Mutating a minibinder against Synechococcus BioD

The target was the ATP-dependent dethiobiotin synthetase BioD from Synechococcus.

Target sequence: MLPSTPSQSSPDATPTALPRRLVVAGTDTGVGKTMISALLVRALAARYWKPIQAGLPPLSSEPSDSQQVQRLSGCPDSAIVPEAYGLQHPASPHWAAEQEGILLERQRLWPPEEEEYQALVVELAGGLLVPVTRHLLQIDVMGEWALPVVLVARAGLGTINHTLLSLEALRRRRIPVLGLVLNGDGFADNATVLPQLGRTRLLGHVPRLPCVEPVVLEQVWRSSGMASWWPATAPSSHG

Starting binder sequence: MNELEKEIVETALEILQEKLPGVDKEELEEIIIETLEEYLKRQGSSDLQIALFFEIKDHEIQVSVFIDEDGNLEDIIVEIR

Computed backbone of the complex, before any changes:
């Protein structure tokens, strides 16, 4: 006689978490993608994949992004998905690969298959329009994945222009965007104006961290506002 | 729901019914509406893109809604895993 009511899915229910398989993209190189990736990997107990890593030894002495994410998040070795390509030159992927005689093949740039409910964070290299080859842009490779994007932008000077251009590139390609994360110190108004002008949502703002340590990441996850978008233990997954 | 929201629900439901014929129509409609309403509570209706994510009958569903600058539905892309 009476169907089950929609009220069990009513407005009083716990908010549905955002997807746990996602891409961390940036408006530019150096905007904080690796830090934001580490926050997400830790909070979601996610696997991490940097498809193309440039600037590996011996031509760079910097830790890889995978090494940094693992150190900051505390994830196990098994959570780090091996890069599809590791390049030594600290340069755009297309150029580094050419110098090293490596062919970057589109089919190797496909995200790992995951079991149901396993979280995955994919971190892009540089900005969206970085060339993988002279005829292939990273954004077009990523667009085939149908994974939603967290767009990381610096909070400081210049971010409005770069963020709006990035959002236009994503929209033109019908790539879903979860929202923006601001990283670093900057004008407070940017947290208001960017979602307004970009017509997308602000997921959080991570301030400049003088000491980046794993213990700080738990506090930052909550204080940035990001935690509210991925509440712990979503009921719909049958926990 | 306003007319745009009704159009989003109707269009997404039609696409999903075609892709998932074994899932109950009323169950699909209910979760689409709930997910859209939750999105709109946390973000204003002025967004040019709405991204809905939910699970039903062991499927992970991604509904990407694209709205033009005049507020009209431009495209809906549904991905099922």
């Amino acid at each position: 006689m009476l169907p089950s009511t929609p009220s069990q899915s009513s407005p009083d229910a716990t908010p549905t978490a955002l997807p746990r398989r996602l891409v961390v993209a940036g408006t530019d190189t150096g905007v904080g993608k690796t830090m934001i990736s580490a926050l997400l990997v830790r909070a979601l107990a996610a696997r991490y994949w940097k498809p193309i890593q440039a600037g590996l030894p011996p031509l760079s002495s910097e830790p890889s992004d995978s090494q940094q994410v693992q150190r900051l998040s505390g994830c196990p070795d098994s959570a780090i998905v091996p890069e599809a390509y590791g390049l030594q030159h600290p340069a755009s992927p297309h150029w580094a690969a050419e110098q090293e005689g490596i062919l970057l093949e589109r089919q190797r740039l496909w995200p790992p298959e995951e079991e149901e409910y396993q979280a995955l964070v994919v971190e892009l290299a540089g900005g969206l329009l970085v060339p993988v080859t002279r005829h292939l842009l990273q954004i077009d490779v990523m667009g085939e994945w149908a994974l939603p994007v967290v767009l990381v932008a610096r909070a400081g000077l210049g971010t409005i222009n770069h963020t709006l251009l990035s959002l236009e590139a994503l929209r033109r390609r019908r790539i879903p965007v979860l929202g923006l994360v601001l990283n670093g110190d900057g004008f407070a108004d940017n947290a208001t104006v960017l979602p307004q002008l970009g017509r997308t949502r602000l997921l959080g703002h991570v301030p400049r961290l003088p000491c980046v340590e794993p213990v700080v990441l738990e506090q930052v996850w909550r204080s940035s506002g990001m935690a509210s978008w991925w509440p712990a233990t979503a009921p719909s997954s049958h926990g | 729901m306003n007319e745009l929201e009704k159009e989003i629900v109707e269009t997404a439901l039609e696409i999903l019914q075609e892709k998932l014929p074994g899932v109950d129509k009323e169950e699909l409609e209910e979760i689409i509406i709930e997910t859209l309403e939750e999105y709109l509570k946390r973000q204003g209706s002025s967004d040019l893109q709405i991204a809905l994510f939910f699970e039903i009958k062991d499927h992970e569903i991604q509904v990407s809604v694209f709205i033009d600058e005049d507020g009209n539905l431009e495209d809906i892309i549904v991905e099922i895993r």

Every structure described here, and every gain, loss or lack of change, was a computational estimate rather than a measurement.

1. We began with E55→T, in the binder's first strand, where the glutamate only grazed target Y117. The predicted effect was neutral, so the starting design stayed. T55 made a backbone-to-backbone hydrogen bond with target T14, and binder F53 gained a backbone bond to target T16. Why these additions brought no benefit was unclear.

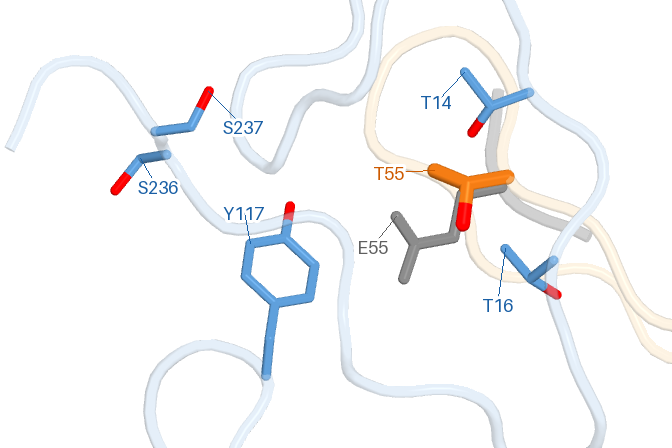
E55→T near target T14, T16 and Y117, with the old side chain in gray, the new one in orange and target residues in blue. Dashes in these pictures mark polar contacts in a single prediction; the text follows the consensus of the predictions, so the two can differ.

2. Next came L48→Y/R81→K. The binder's loop residue L48 lay against target R171 and R199 and hydrogen-bonded to both through its backbone, while R81, in the third strand, touched the like-charged target R21. The predicted effect was strongly negative, and we dropped the pair. The binder could no longer be placed with confidence. Tyrosine may have been too bulky for the leucine's site, but this mutant could not separate the two mutations.

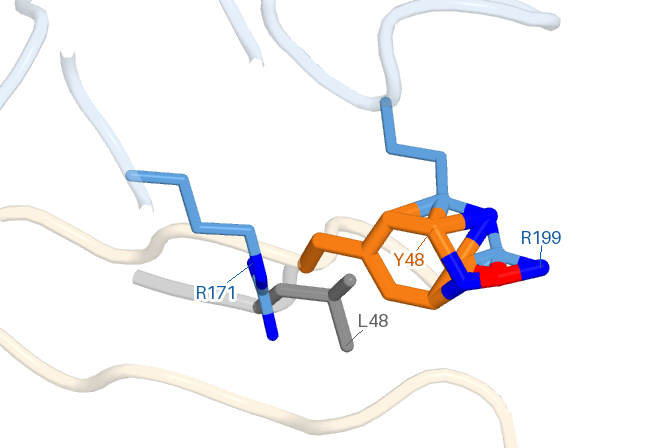
L48→Y with target R171 and R199.

3. L48→R changed that same leucine alone, at its place against target R171 and R199. Here too the predicted effect was strongly negative, and the mutant was discarded. No reliable binding arrangement emerged. A positive charge beside target arginines would likely be repelled, and both substitutions were consistent with a site that needed a compact, nonpolar side chain.

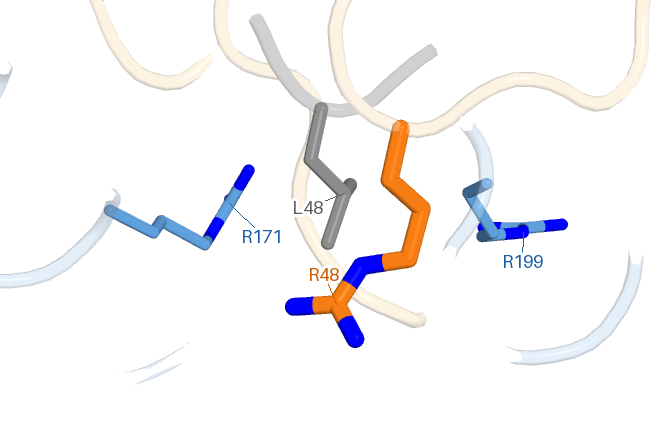
L48→R with target R171 and R199.

4. In R42→E/F53→W, the binder's second-helix arginine had hydrogen-bonded to target S228 and rested on W229, while its first-strand phenylalanine had packed against target P19, P148 and L178. The pair had a negative predicted effect and was set aside. W53 kept those contacts and added target L18, but E42 lost the bonds to S228 and only brushed W229. That loss was a plausible cause, though the larger ring could also have contributed.

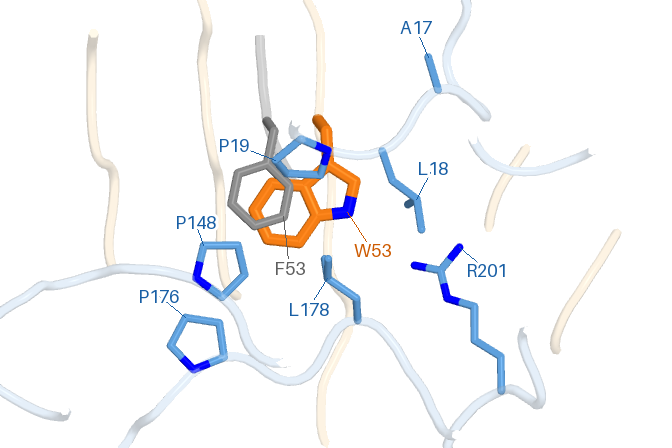
F53→W with target L18, P19, P148 and L178.

5. E30→A shortened a glutamate in the binder's second helix that had scarcely reached target S9. The predicted effect was neutral, and we kept the starting design. Alanine made no lasting contact, suggesting that this peripheral side chain had contributed little.

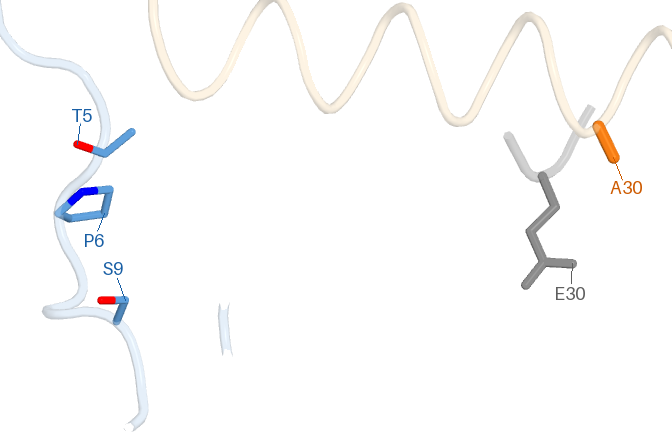
E30→A near target T5, P6 and S9.

6. We then tried E55→T/F66→W. Binder E55 had grazed target Y117, and F66, in the second strand, had leaned on target R174. The predicted effect was positive, and this became the best design so far. T55 had no stable contact here, whereas W66 spread across target R171, R174 and P176. Since E55→T alone had been neutral, the tryptophan was the likelier source of the gain: its broad ring suits the flat faces of arginine and proline.

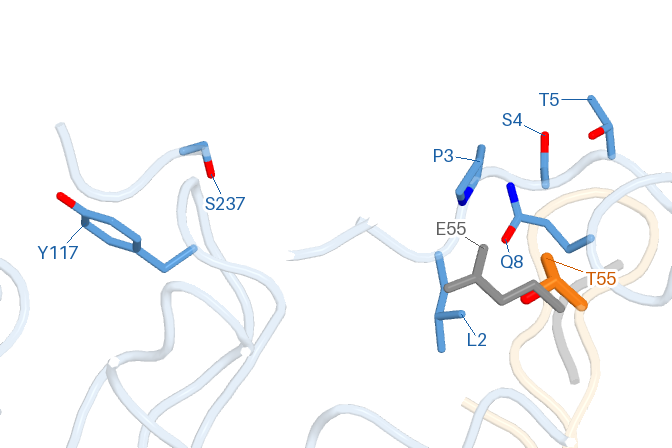
E55→T near target Y117, S237 and residues at the target's N-terminus.

7. On that background, R42→L replaced the binder arginine that bonded to target S228 and packed against S228 and W229. This time the predicted effect was negative, so arginine stayed. Leucine touched target W229 and R201, but its side chain could not donate hydrogen bonds, and binder S46 also lost its backbone bond to target R199. As with the earlier glutamate, the missing bonds to S228 seemed to matter.

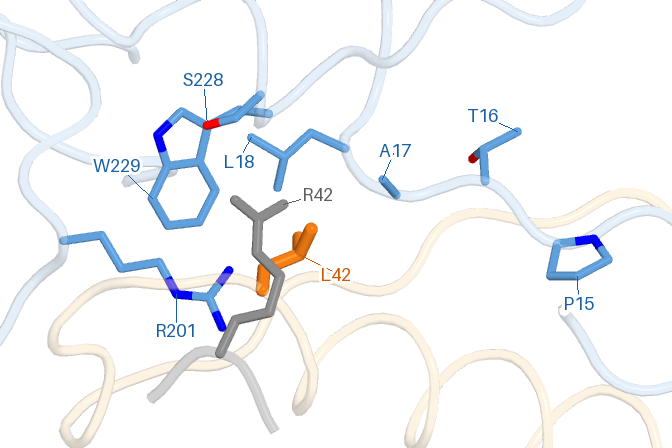
R42→L with target R201, S228 and W229.

8. Q43→G removed a side chain from the binder loop after the second helix. The glutamine had initially contacted target T200 and R201, but had no steady partner in the best design so far. The predicted effect was positive, and we carried the mutation forward. Glycine made no steady contact either, although binder D47 regained its packing against target R199. Glycine's backbone freedom may have let the loop settle, but the contacts did not establish that.

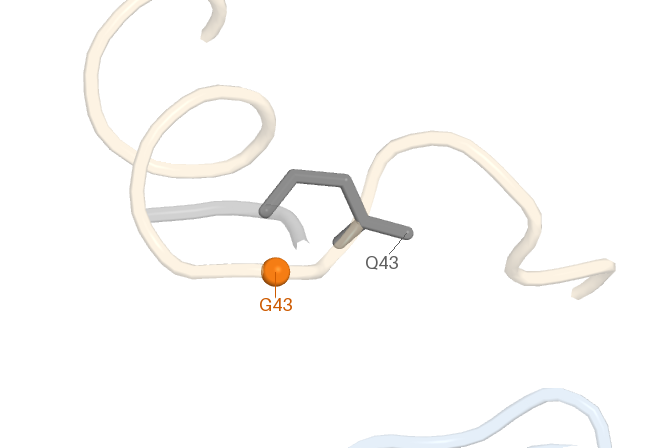
Q43→G, with no target residue close enough to be drawn.

9. A51→V enlarged a residue in the binder's first strand that had only skimmed target V177. With a positive predicted effect, this mutant became the best design so far. Valine packed against target L178. Elsewhere, binder Y39 gained a backbone hydrogen bond and D47 a salt bridge to target R201, and W66 reached target I175. Valine favors strands, and it probably filled nonpolar space that alanine had left open.

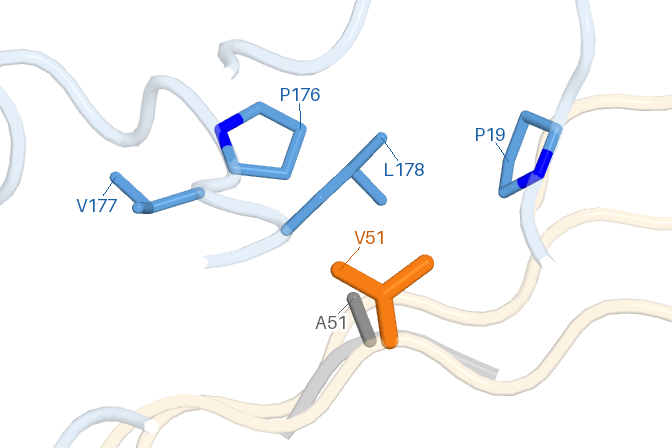
A51→V with target P19, P176, V177 and L178.

10. T55→I altered the binder threonine whose backbone was by then bonded to that of target T14. The predicted effect was neutral, and threonine was retained. The binder shifted, and I55 lost that bond while lightly touching target Y117, S236 and H238. New packing of binder E38 on target T14 and of R42 on target S228 may have compensated.

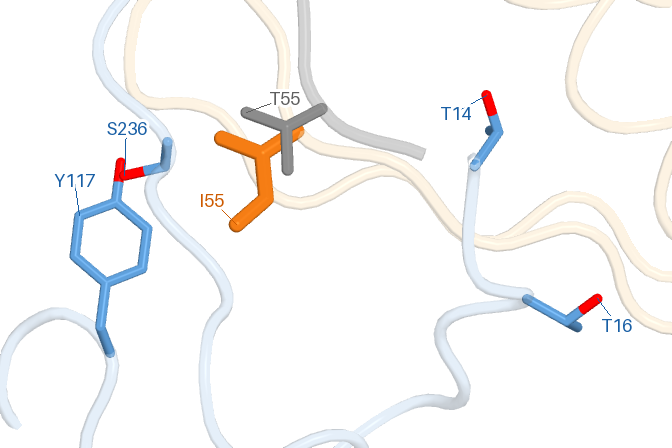
T55→I near target T14, T16, Y117 and S236.

11. For S46→N/E79→Q, the binder's loop serine had bonded through its backbone to target R199, and its third-strand glutamate had just reached target A146. Together they had a neutral predicted effect, and neither was kept. N46 added hydrogen bonds to target R199 and the Q196 backbone, and Q79 bonded to the A146 backbone. However, binder W66 and E74 lost packing on target I175 and R174, respectively, perhaps cancelling the gain.

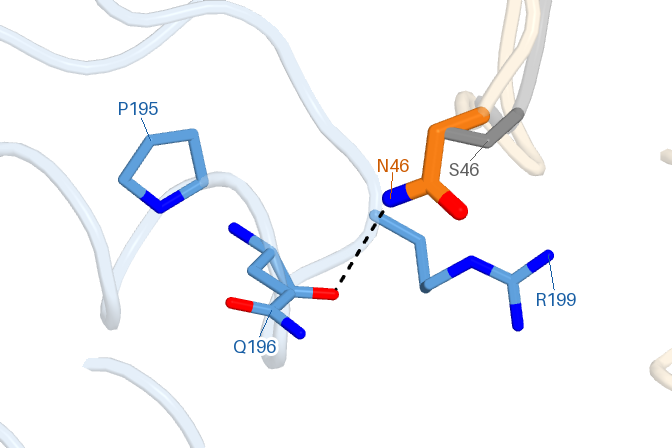
S46→N with target P195, Q196 and R199.

12. E38→V changed a glutamate in the binder's second helix that no longer held any steady contact. The predicted effect was again neutral, leaving the best design so far in place. Valine packed on target T16, but the bonds from binder Y39 and D47 to target R201 disappeared, possibly an even trade.

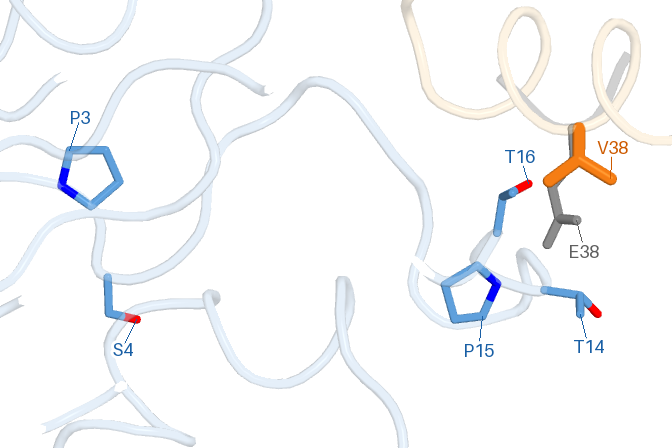
E38→V near target T14, P15 and T16.

13. F54→M/E60→F involved the binder's first and second strands. F54 had brushed target T14, P15 and T16, and E60 had rested on target Y117. We saw a neutral predicted effect and adopted neither mutation. M54 had no persistent partner, while F60 packed on Y117 as glutamate had, so the new ring apparently offered little extra.

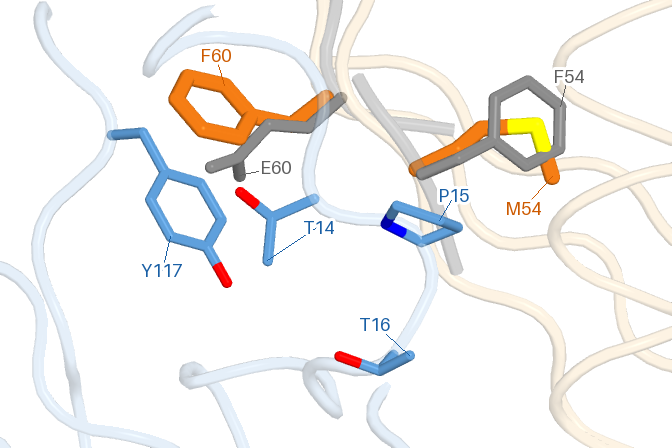
E60→F/F54→M with target T14, P15, T16 and Y117.

14. F53→R replaced the binder phenylalanine that now packed against target L18 and P19 and made a backbone bond to target T16. Its predicted effect was negative, and phenylalanine stayed. Arginine kept only the contact with P19. A flexible, charged side chain was probably a poor match for this nonpolar patch.

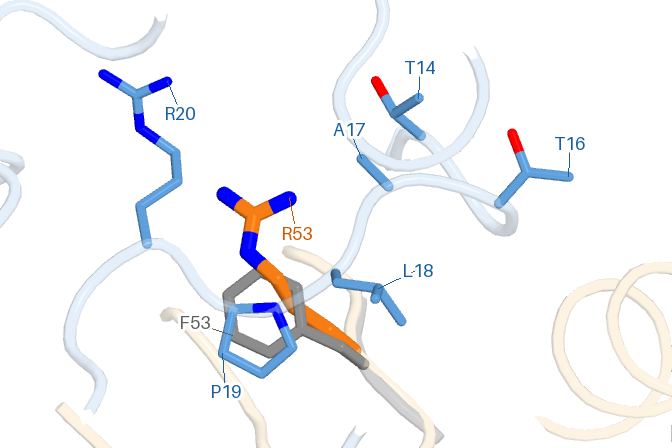
F53→R with target T16, L18 and P19.

15. E38→Q neutralized the binder's second-helix glutamate, which lacked a stable partner. The predicted effect was neutral, so it was not carried forward. Q38 made a backbone hydrogen bond to target T16, while binder I31 and E74 lost packing on target A13 and R174, respectively. Like valine, glutamine suggested a tolerant position.

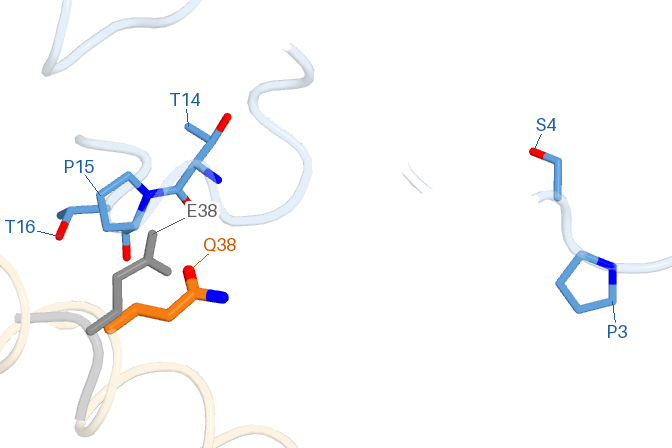
E38→Q near target T14, P15 and T16.

The best design overall came from mutant 9 and carried Q43→G/A51→V/E55→T/F66→W. Its interface was confidently modelled, and the combined predicted effect relative to the start was strongly positive.

Final binder sequence: MNELEKEIVETALEILQEKLPGVDKEELEEIIIETLEEYLKRGGSSDLQIVLFFTIKDHEIQVSVWIDEDGNLEDIIVEIR

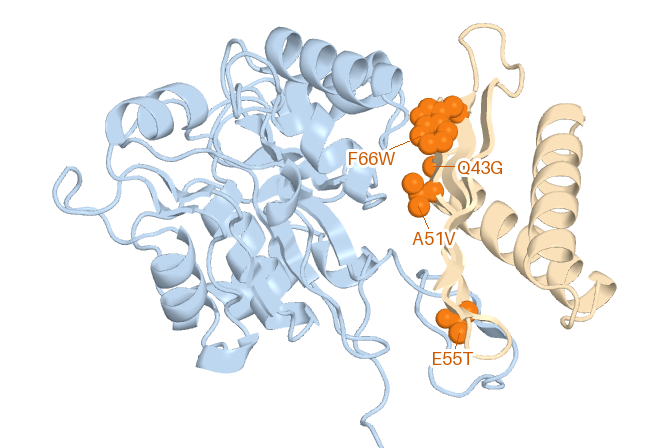
The whole final complex, with the target in pale blue, the binder in pale orange and the side chains that differ from the start as orange spheres.

So what did this target want? The predictions favored leucine at binder position 48, bonded through its backbone to target R171 and R199, and arginine at 42, bonded to target S228. They favored nonpolar packing from the strands: valine at 51 on target L178, phenylalanine at 53 on target L18 and P19, and probably tryptophan at 66 across target R171, R174, I175 and P176. Glycine was preferred to glutamine at 43. The acidic binder residues D47, E74 and D75 complemented target R201, R171 and R174 in the final model, though they were never mutated.

The predictions argued against arginine at 48 or 53, probably against tyrosine at 48, and against giving up the hydrogen bonds at 42. The substitutions tried at 30, 38, 46, 54, 55, 60 and 79 appeared to matter little, even when they added hydrogen bonds. What the predictions favored was preserving the anchoring residues and improving the packing beside them.